# Minibinder variants against a cyanobacterial nucleotidyltransferase

The target was a nucleotidyltransferase from Cyanophyceae.

Target sequence: MIGIHKTPSLTADTILESLREMFPQIQKQYQISTLGILGSYVRGEATEASDIDLLIEFQPDIRFGLIAYCQLENYLSEKLGKQVDLVTKDGLKPDVGENILKEVVYL

Starting minibinder: PSELERFLRSILETALRELRENGAAKAVEVVLAKLDRVESDDEDVRFHKSQTVEYLLIIRAQKTAAEKRRNMMSAIRGLRQILYAAIAAQ

Predicted structure:
């Protein structure tokens, strides 16, 4: 047998499980109200090349800036072992955002 | 659109053009100089401006052009955050 040891495959469910374990800490640190998965992982179309697309929302009146954005995105990428593309509602084009939000799977 | 919104769109266009034509180091300097002229009483605009300026200063300190170029795309996100805050303040 060729000794190929594969890491556990990533699915929307395993990503959600990992995020649930991390969520209390990141929620407190970044004052997050909502976290969800969207994109190819939700549609069952993800490949080894696919980035993990996450939707994040914050508590009302929370100001989330570029420095924290980059830090959180890098942290999640490191913890999940794949590049994370962190998305906020205000970062979506209006027409694309409406369609994308329909597919989101929340924690 | 307001004068601030038009100026911010111009900065974004300038950033992308400078990055394409003259490289990330030049783009950082041009964008920093233009952002210095952005003024607003809106707290979100001021916040996102300060975050983007801070990030551009980090890029300026990076040693390689490749790293500067890669991180300049994150700075473009910062410029958009300023713009969207300005639009929302109208």
């Amino acid at each position: 047998m060729i000794g190929i040891h594969k890491t556990p495959s990533l699915t929307a469910d395993t990503i959600l499980e990992s995020l649930r374990e991390m969520f209390p800490q990141i929620q407190k640190q970044y004052q997050i109200s909502t976290l969800g998965i969207l994109g190819s992982y939700v549609r069952g179309e993800a490949t080894e090349a696919s980035d993990i697309d996450l939707l994040i929302e914050f508590q009302p009146d929370i100001r989330f800036g570029l420095i924290a954005y980059c830090q959180l995105e890098n942290y999640l990428s490191e913890k999940l072992g794949k590049q994370v593309d962190l998305v906020t509602k205000d970062g979506l084009k209006p027409d694309v955002g409406e369609n994308i939000l329909k597919e989101v799977v929340y924690l | 659109p307001s004068e601030l919104e038009r100026f911010l769109r111009s900065i974004l266009e300038t950033a992308l053009r400078e990055l394409r034509e003259n490289g990330a180091a030049k783009a950082v300097e041009v964008v920093l100089a233009k952002l210095d002229r952005v003024e607003s009483d809106d707290e979100d605009v001021r916040f996102h401006k300060s975050q983007t300026v801070e990030y551009l200063l980090i890029i300026r300190a990076q040693k390689t052009a490749a790293e500067k170029r890669r991180n300049m795309m994150s700075a473009i996100r910062g410029l958009r955050q300023i713009l969207y805050a300005a639009i929302a303040a109208q």

All structures and changes in binding described here were computed, not measured.

## 1. Q81H

Q81H, in binder helix 4, was strongly favored by the calculation. Gln81 had only grazed the target's Phe64, Leu66 and Tyr69. His81 lay against Tyr69, Val87 and Gly91 and hydrogen-bonded to the Gly91 backbone, probably because a flat ring with polar nitrogens suited this partly aromatic, partly polar site. Elsewhere, binder Ser74 gained a hydrogen bond to target Glu73, while binder Glu43 lost its salt bridge to Arg63. This variant became the current lead.

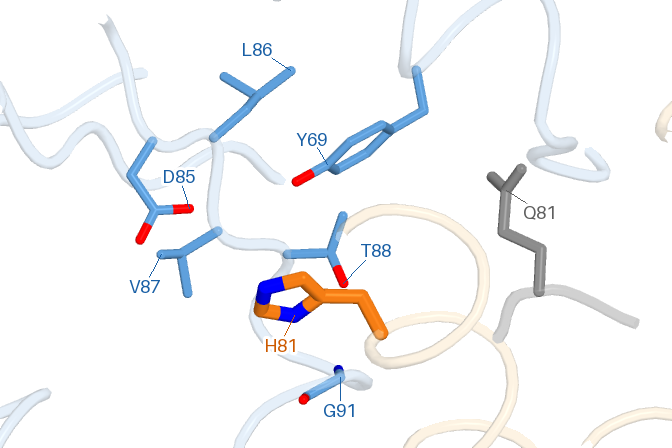
Q81H near target Tyr69, Val87 and Gly91, with the old binder laid onto the new pose, the old side chain gray, the new one orange and target residues blue. The close-ups each come from a single predicted structure, whose polar contacts are dashed; the text goes by what most predictions agree on, which may be fewer bonds.

## 2. N71K

N71K, also in helix 4, gave a better predicted binder. Asn71 had hydrogen-bonded to target Asn74, which Lys71 merely brushed, so the benefit was probably indirect. Binder Arg77 gained a salt bridge to target Asp85, and His81 a hydrogen bond to Thr88. The added positive charge may also have suited this acidic part of the target. The change was carried forward.

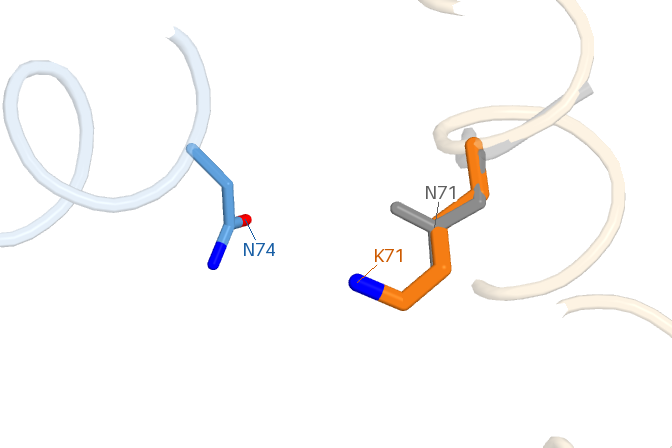
N71K beside target Asn74.

## 3. T52N

T52N, in helix 3, left predicted binding about the same. Thr52 had rested against target Leu66, and the more polar Asn52 scarcely reached it. Binder Leu79 also lost touch with Leu66, but Gln51 gained a hydrogen bond to its backbone, which may have compensated. The current lead was retained.

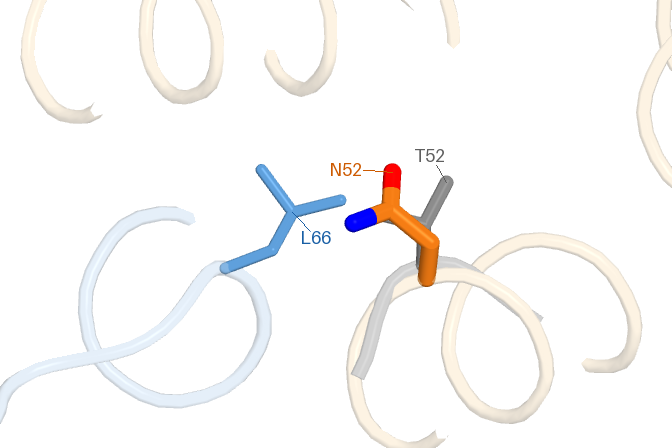
T52N beside target Leu66.

## 4. Q51E

The calculation was indifferent to Q51E in helix 3. Like Gln51, Glu51 lay against target Gly65 and Ile67 and hydrogen-bonded to the Ile67 backbone, and it added a bond to the Leu66 backbone. Backbone NH groups at the start of a helix can pair with an amide or a carboxylate, which may explain why either served. The change was not kept.

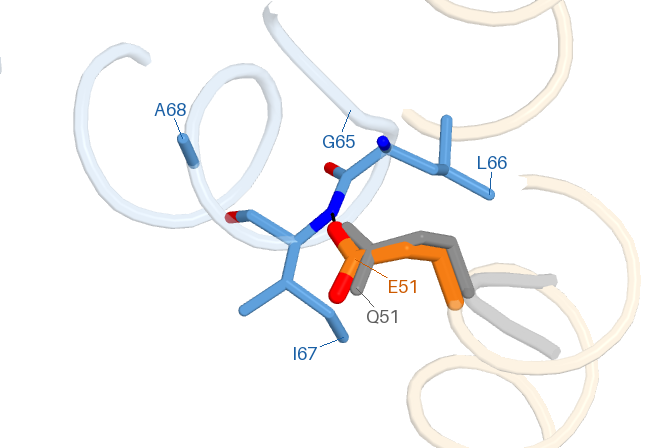
Q51E with target Gly65, Leu66, Ile67 and Ala68.

## 5. E54I

With E54I in helix 3, the binder was about as likely to bind, by the model. Both Glu54 and Ile54 leaned on target Ile67. A hydrophobic side chain might seem the natural partner there, but the carbon stem of glutamate apparently already supplied what contact was useful. Glu54 stayed.

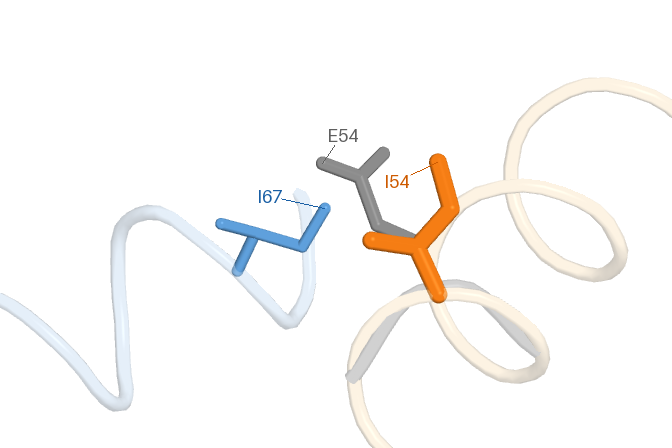
E54I beside target Ile67.

## 6. T52N/E54I

Combining T52N and E54I produced a far poorer predicted binder. In the current lead, these helix 3 positions had met target Leu66 and Ile67, but the variant could not be placed reliably on the target, leaving no contacts to explain the loss. Changes that were harmless separately were evidently not harmless together, and the pair was dropped.

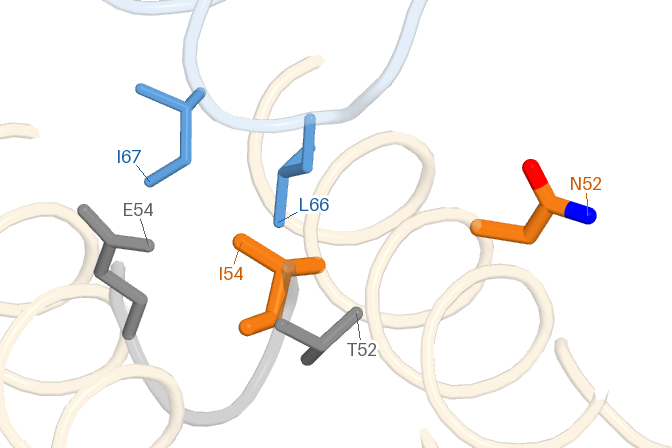
T52N/E54I near target Leu66 and Ile67, with the variant laid onto the earlier design's pose.

## 7. F47W/Y84Q

F47W/Y84Q made no appreciable difference to predicted binding. In helix 3, the larger Trp47 kept phenylalanine's contacts with target Arg63 and Gly65 and reached Phe64 too. In helix 4, Gln84 met Gly91 and Lys93 as tyrosine had. However, binder Gln51 lost contact with Gly65, and His81 lost its bond to the Gly91 backbone. Gains and losses may have cancelled, and neither change was adopted.

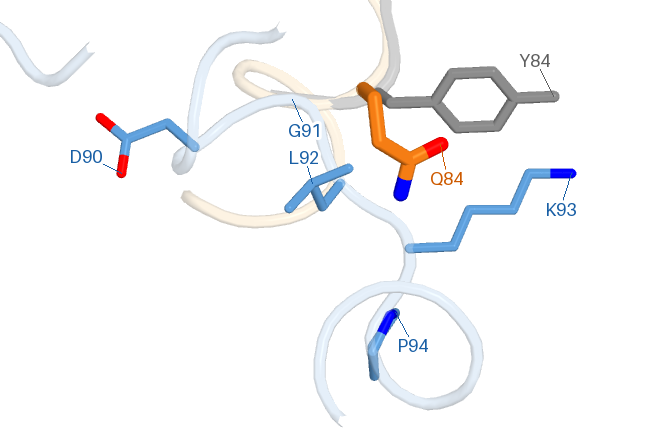
Y84Q near target Asp90, Gly91 and Lys93.

## 8. A85E

The calculation strongly disfavored A85E in helix 4. Ala85 had sat against target Asp90. Glu85 touched Asp90 and Gly91 and hydrogen-bonded to Thr88, but it brought bulk and negative charge up to an aspartate. That plausibly unsettled the helix, as binder His81 lost its Gly91 backbone bond, Ala75 left Leu66 and Ile82 left Phe64. Alanine was retained.

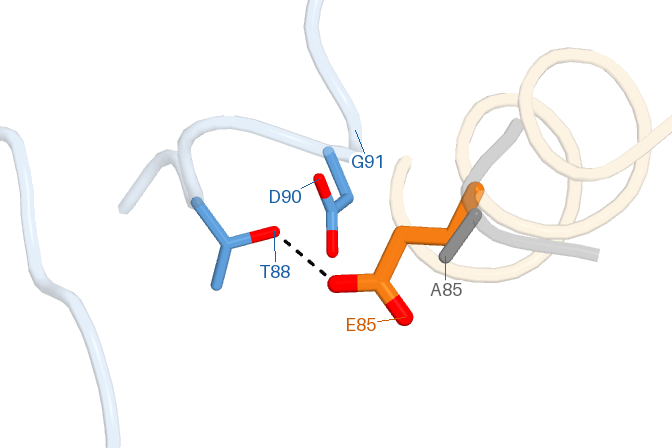
A85E with target Thr88, Asp90 and Gly91.

## 9. S74V

S74V, in helix 4, made the binder much less likely to bind, by the model. Ser74 had hydrogen-bonded to target Glu73, and with valine no dependable binding arrangement emerged. Valine lacks the hydroxyl and is branched close to the backbone, so lost bonding or crowding could have been responsible. The current lead stood.

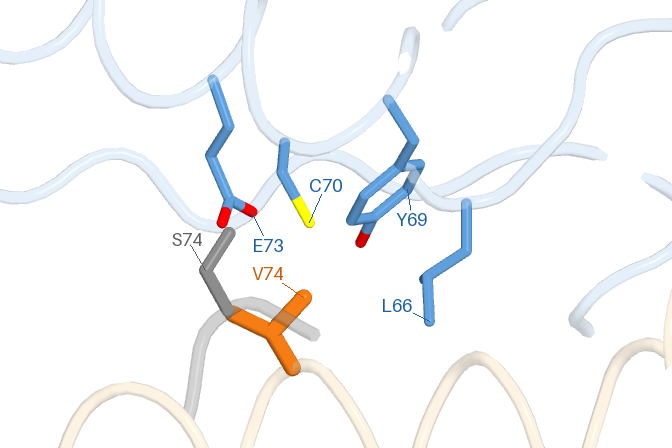
S74V near target Leu66, Tyr69, Cys70 and Glu73.

## 10. S74K/H81L

The helix 4 pair S74K/H81L was a much poorer predicted binder. Lys74 replaced serine's hydrogen bond with a salt bridge to target Glu73 and touched Cys70. Leu81 made no lasting contact, whereas histidine had met Tyr69, Val87 and Gly91 and bonded to Thr88 and the Leu86 and Gly91 backbones. Binder Thr52 and Ala75 also came away from Leu66. Losing histidine's network was a plausible cause, but neither change was tested alone. Both were discarded.

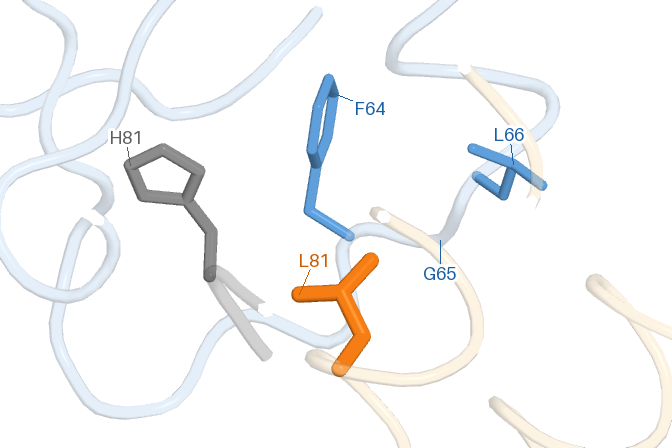
H81L with target Phe64, Gly65 and Leu66, the old binder laid onto the new pose.

## 11. E54L/K71I

E54L/K71I was heavily disfavored by the calculation. Leu54 in helix 3 kept glutamate's contact with target Ile67, while Ile71 in helix 4 gave up lysine's faint contact with Asn74. Hydrogen bonds from binder Arg70 to Asn74 and from His81 to Thr88 disappeared. Replacing charged residues with greasy ones may have disturbed this polar network, though their separate effects were unknown. Neither was kept.

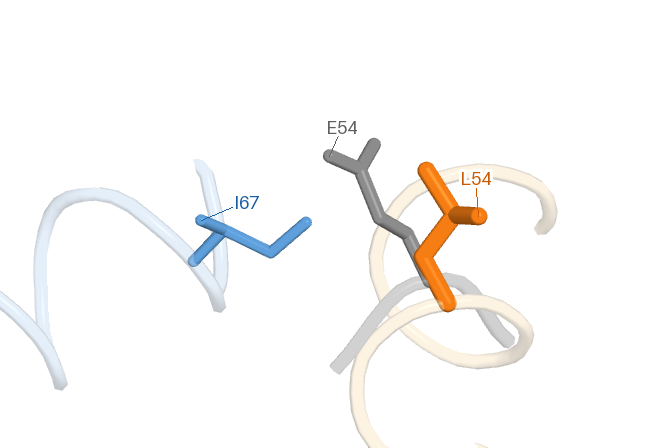
E54L beside target Ile67.

## 12. S74Y

By the model, S74Y in helix 4 was far less likely to bind. Tyr74 preserved the hydrogen bond to target Glu73, added one to Asn74 and touched Cys70. Yet binder Gln51 lost its hold on Ile67, Thr52 left Leu66, and Asp44 moved close to the like-charged Asp90. The large ring seemed to have shifted the whole binder. Together with the valine and lysine variants, this suggested that position 74 needed to stay small, and serine remained.

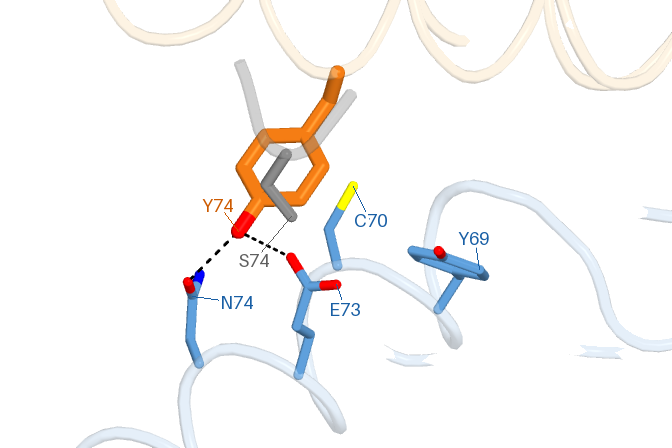
S74Y with target Tyr69, Cys70, Glu73 and Asn74.

## 13. T52N/M73K

T52N/M73K was favored by the calculation. Asn52 in helix 3 rested against target Leu66 as threonine had, and neither methionine nor lysine at position 73 in helix 4 held a stable target contact. Binder Leu4 and Asp44 now reached target Ile62, and His48 bonded to its backbone. In exchange, the binder's Arg70 lost Asn74, Leu79 lost Leu66 and His81 lost Val87.

Since T52N alone had been neutral, Lys73 probably contributed indirectly, perhaps through charge or helix positioning, although it was never tried without Asn52. The double variant became the current lead.

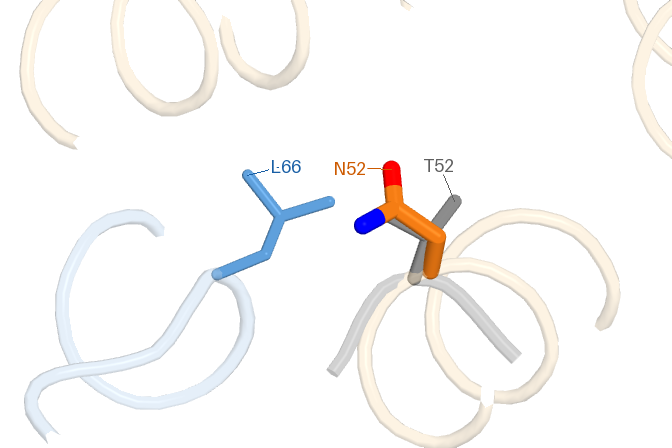
T52N beside target Leu66.

## 14. L79T

Predicted binding was essentially unchanged by L79T in helix 4. Leucine and threonine both only skimmed target Leu66, suggesting that this position now contributed little. Binder Arg77 gained a bond to the Leu86 backbone, while Phe47 lost contact with Gly65 and Arg80 with Gly91. Leu79 was kept.

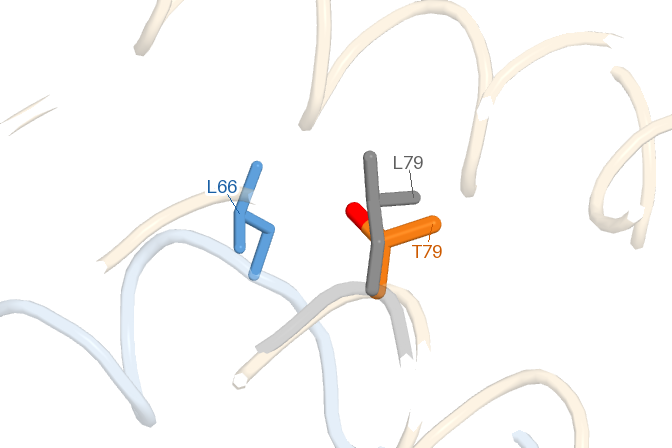
L79T near target Leu66.

## 15. Y84I

Y84I, in helix 4, yielded a poorer predicted binder. Tyr84 had covered target Asp90 and Gly91, whereas Ile84 met Gly91, Leu92 and Lys93. Binder His81 gained contacts with Leu86 and Val87, but Leu4, Asp44 and His48 all lost Ile62. Glutamine had been tolerated here alongside F47W, so the trouble may have been isoleucine's branched, nonpolar side chain more than the missing ring. Tyrosine stayed.

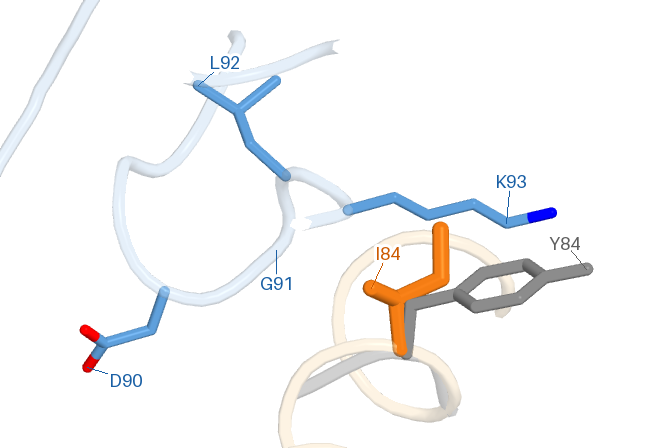
Y84I near target Asp90, Gly91, Leu92 and Lys93, with the old binder laid onto the new pose.

## 16. N52Y/E54I

The model rated the helix 3 pair N52Y/E54I less likely to bind. Tyr52 and Ile54 still met target Leu66 and Ile67, respectively. Binder Phe47 gained Phe64, and Gln51 bonded to the Leu66 backbone, but the contacts of Leu4, Asp44 and His48 with Ile62 vanished again. The new side chains may have tilted the binder off that loop, though neither could be singled out. The current lead was unchanged.

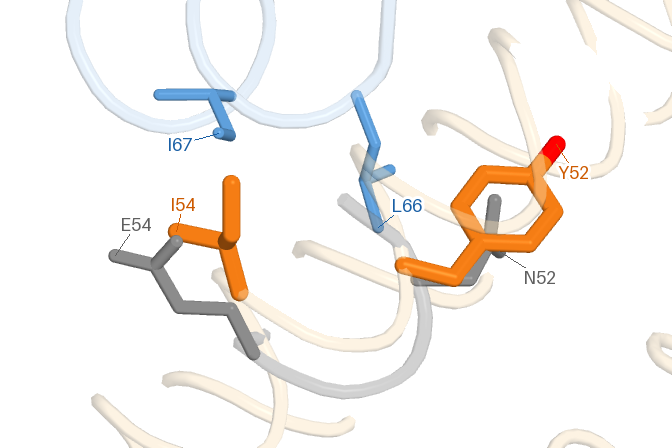
N52Y/E54I with target Leu66 and Ile67.

## 17. E43N

E43N, in helix 3, was sharply disfavored by the calculation. Glu43 had made only glancing contact with target Arg63, yet the asparagine variant had no trustworthy placement on the target. So faint a contact did not explain the result, although longer-range attraction to Arg63 or support for the binder's helix might have mattered. Glutamate was retained.

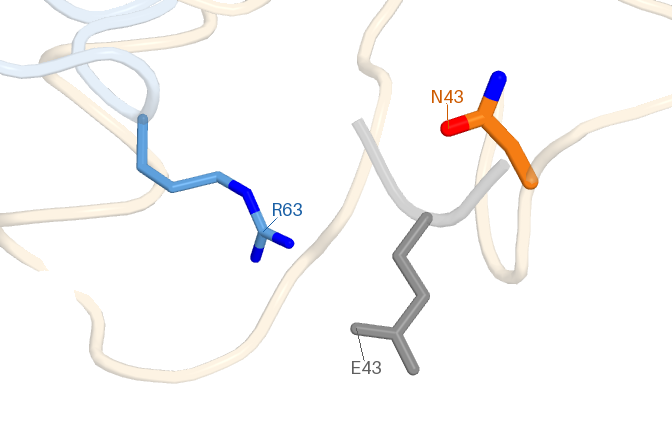
E43N near target Arg63, with the variant laid onto the earlier design's pose.

## 18. I82A

I82A, in helix 4, was neither favored nor disfavored by the calculation. Ile82 had lain against target Gly65 and Leu66, which the shorter alanine no longer reached consistently, and binder Arg70 lost its hydrogen bond to Gln83. Other residues surrounding Leu66 may have made the isoleucine dispensable. The change was not taken forward.

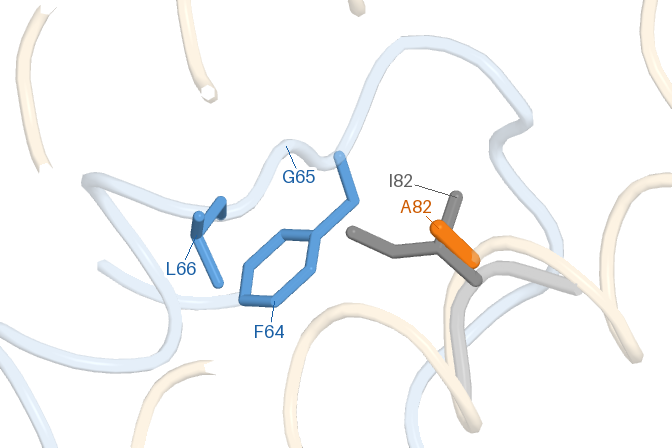
I82A near target Phe64, Gly65 and Leu66.

## 19. R70E

R70E, in helix 4, resulted in a far poorer predicted binder. Arg70 had lain along target Gln83 and hydrogen-bonded to it, while Glu70 hardly made contact. Binder Leu4 also lost Ile62, Arg80 lost Gly91 and His81 lost Phe64. The Gln83 bond had disappeared without penalty in I82A, so charge reversal on a helix facing target Glu73 and Asp85 seemed the likelier cause. Arginine stayed.

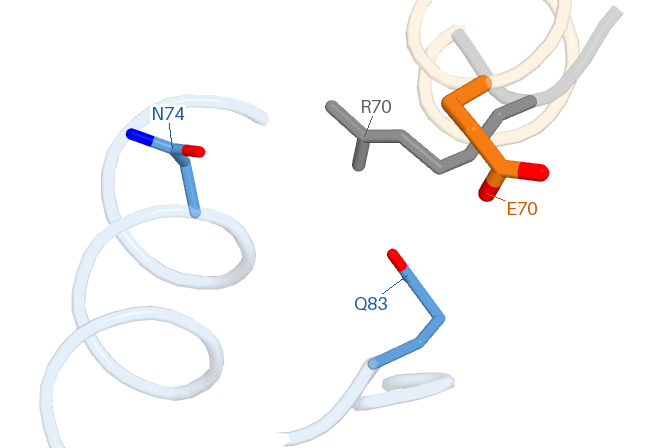
R70E near target Asn74 and Gln83.

## The final design

The best design was variant 13, carrying T52N/N71K/M73K/Q81H. It was a far better predicted binder than the starting design, with a confidently modelled interface.

Final sequence: PSELERFLRSILETALRELRENGAAKAVEVVLAKLDRVESDDEDVRFHKSQNVEYLLIIRAQKTAAEKRRKMKSAIRGLRHILYAAIAAQ

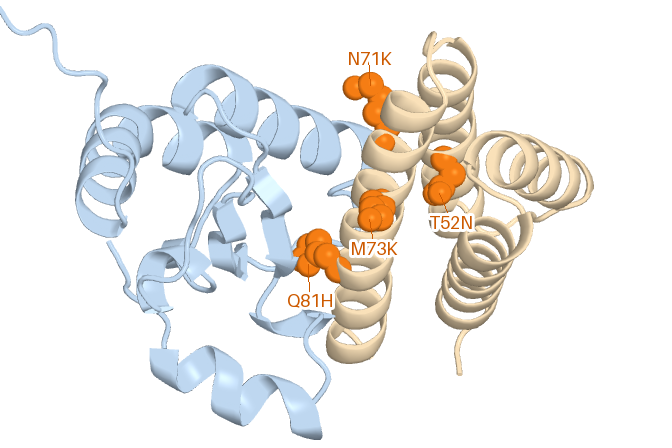
The final complex, with the target pale blue, the binder pale orange and side chains that differ from the start as orange spheres.

## What the predictions favor on this target

The predictions favored a binder that covered the target's hydrophobic Leu66 and Ile67 with helix 3, using Gln51, Asn52, Glu54 and Tyr55, supported by Ala75 of helix 4. Position 51 offered a hydrogen bond to the target backbone as either glutamine or glutamate. On the neighboring loop, aromatic Phe47 met Arg63 and Gly65, Asp44 paired with Arg63, and Leu4, Asp44 and His48 held Ile62. Glu43 was best left acidic.

On helix 4, the clearest gain came from histidine at 81, whose ring finally sat among target Phe58, Phe64, Tyr69 and Thr88 and bonded to Asp90. The calculation preferred small residues at binder positions 74 and 85, with serine bonding to Glu73 and alanine leaving room by Asp90, and it preferred tyrosine to isoleucine at 84. Positive charge appeared to suit this helix: Arg77 paired with target Glu73 and Asp85, Arg70 met Gln83, and the lysines at 71 and 73 arrived with predicted gains despite little direct contact.

The changes to avoid were acids at binder positions 70 and 85, larger residues at 74, and shifts that released target Ile62. A hydrophobic residue at 54 never brought a predicted gain, and every pairing that included one was disfavored, even when both changes had been neutral alone.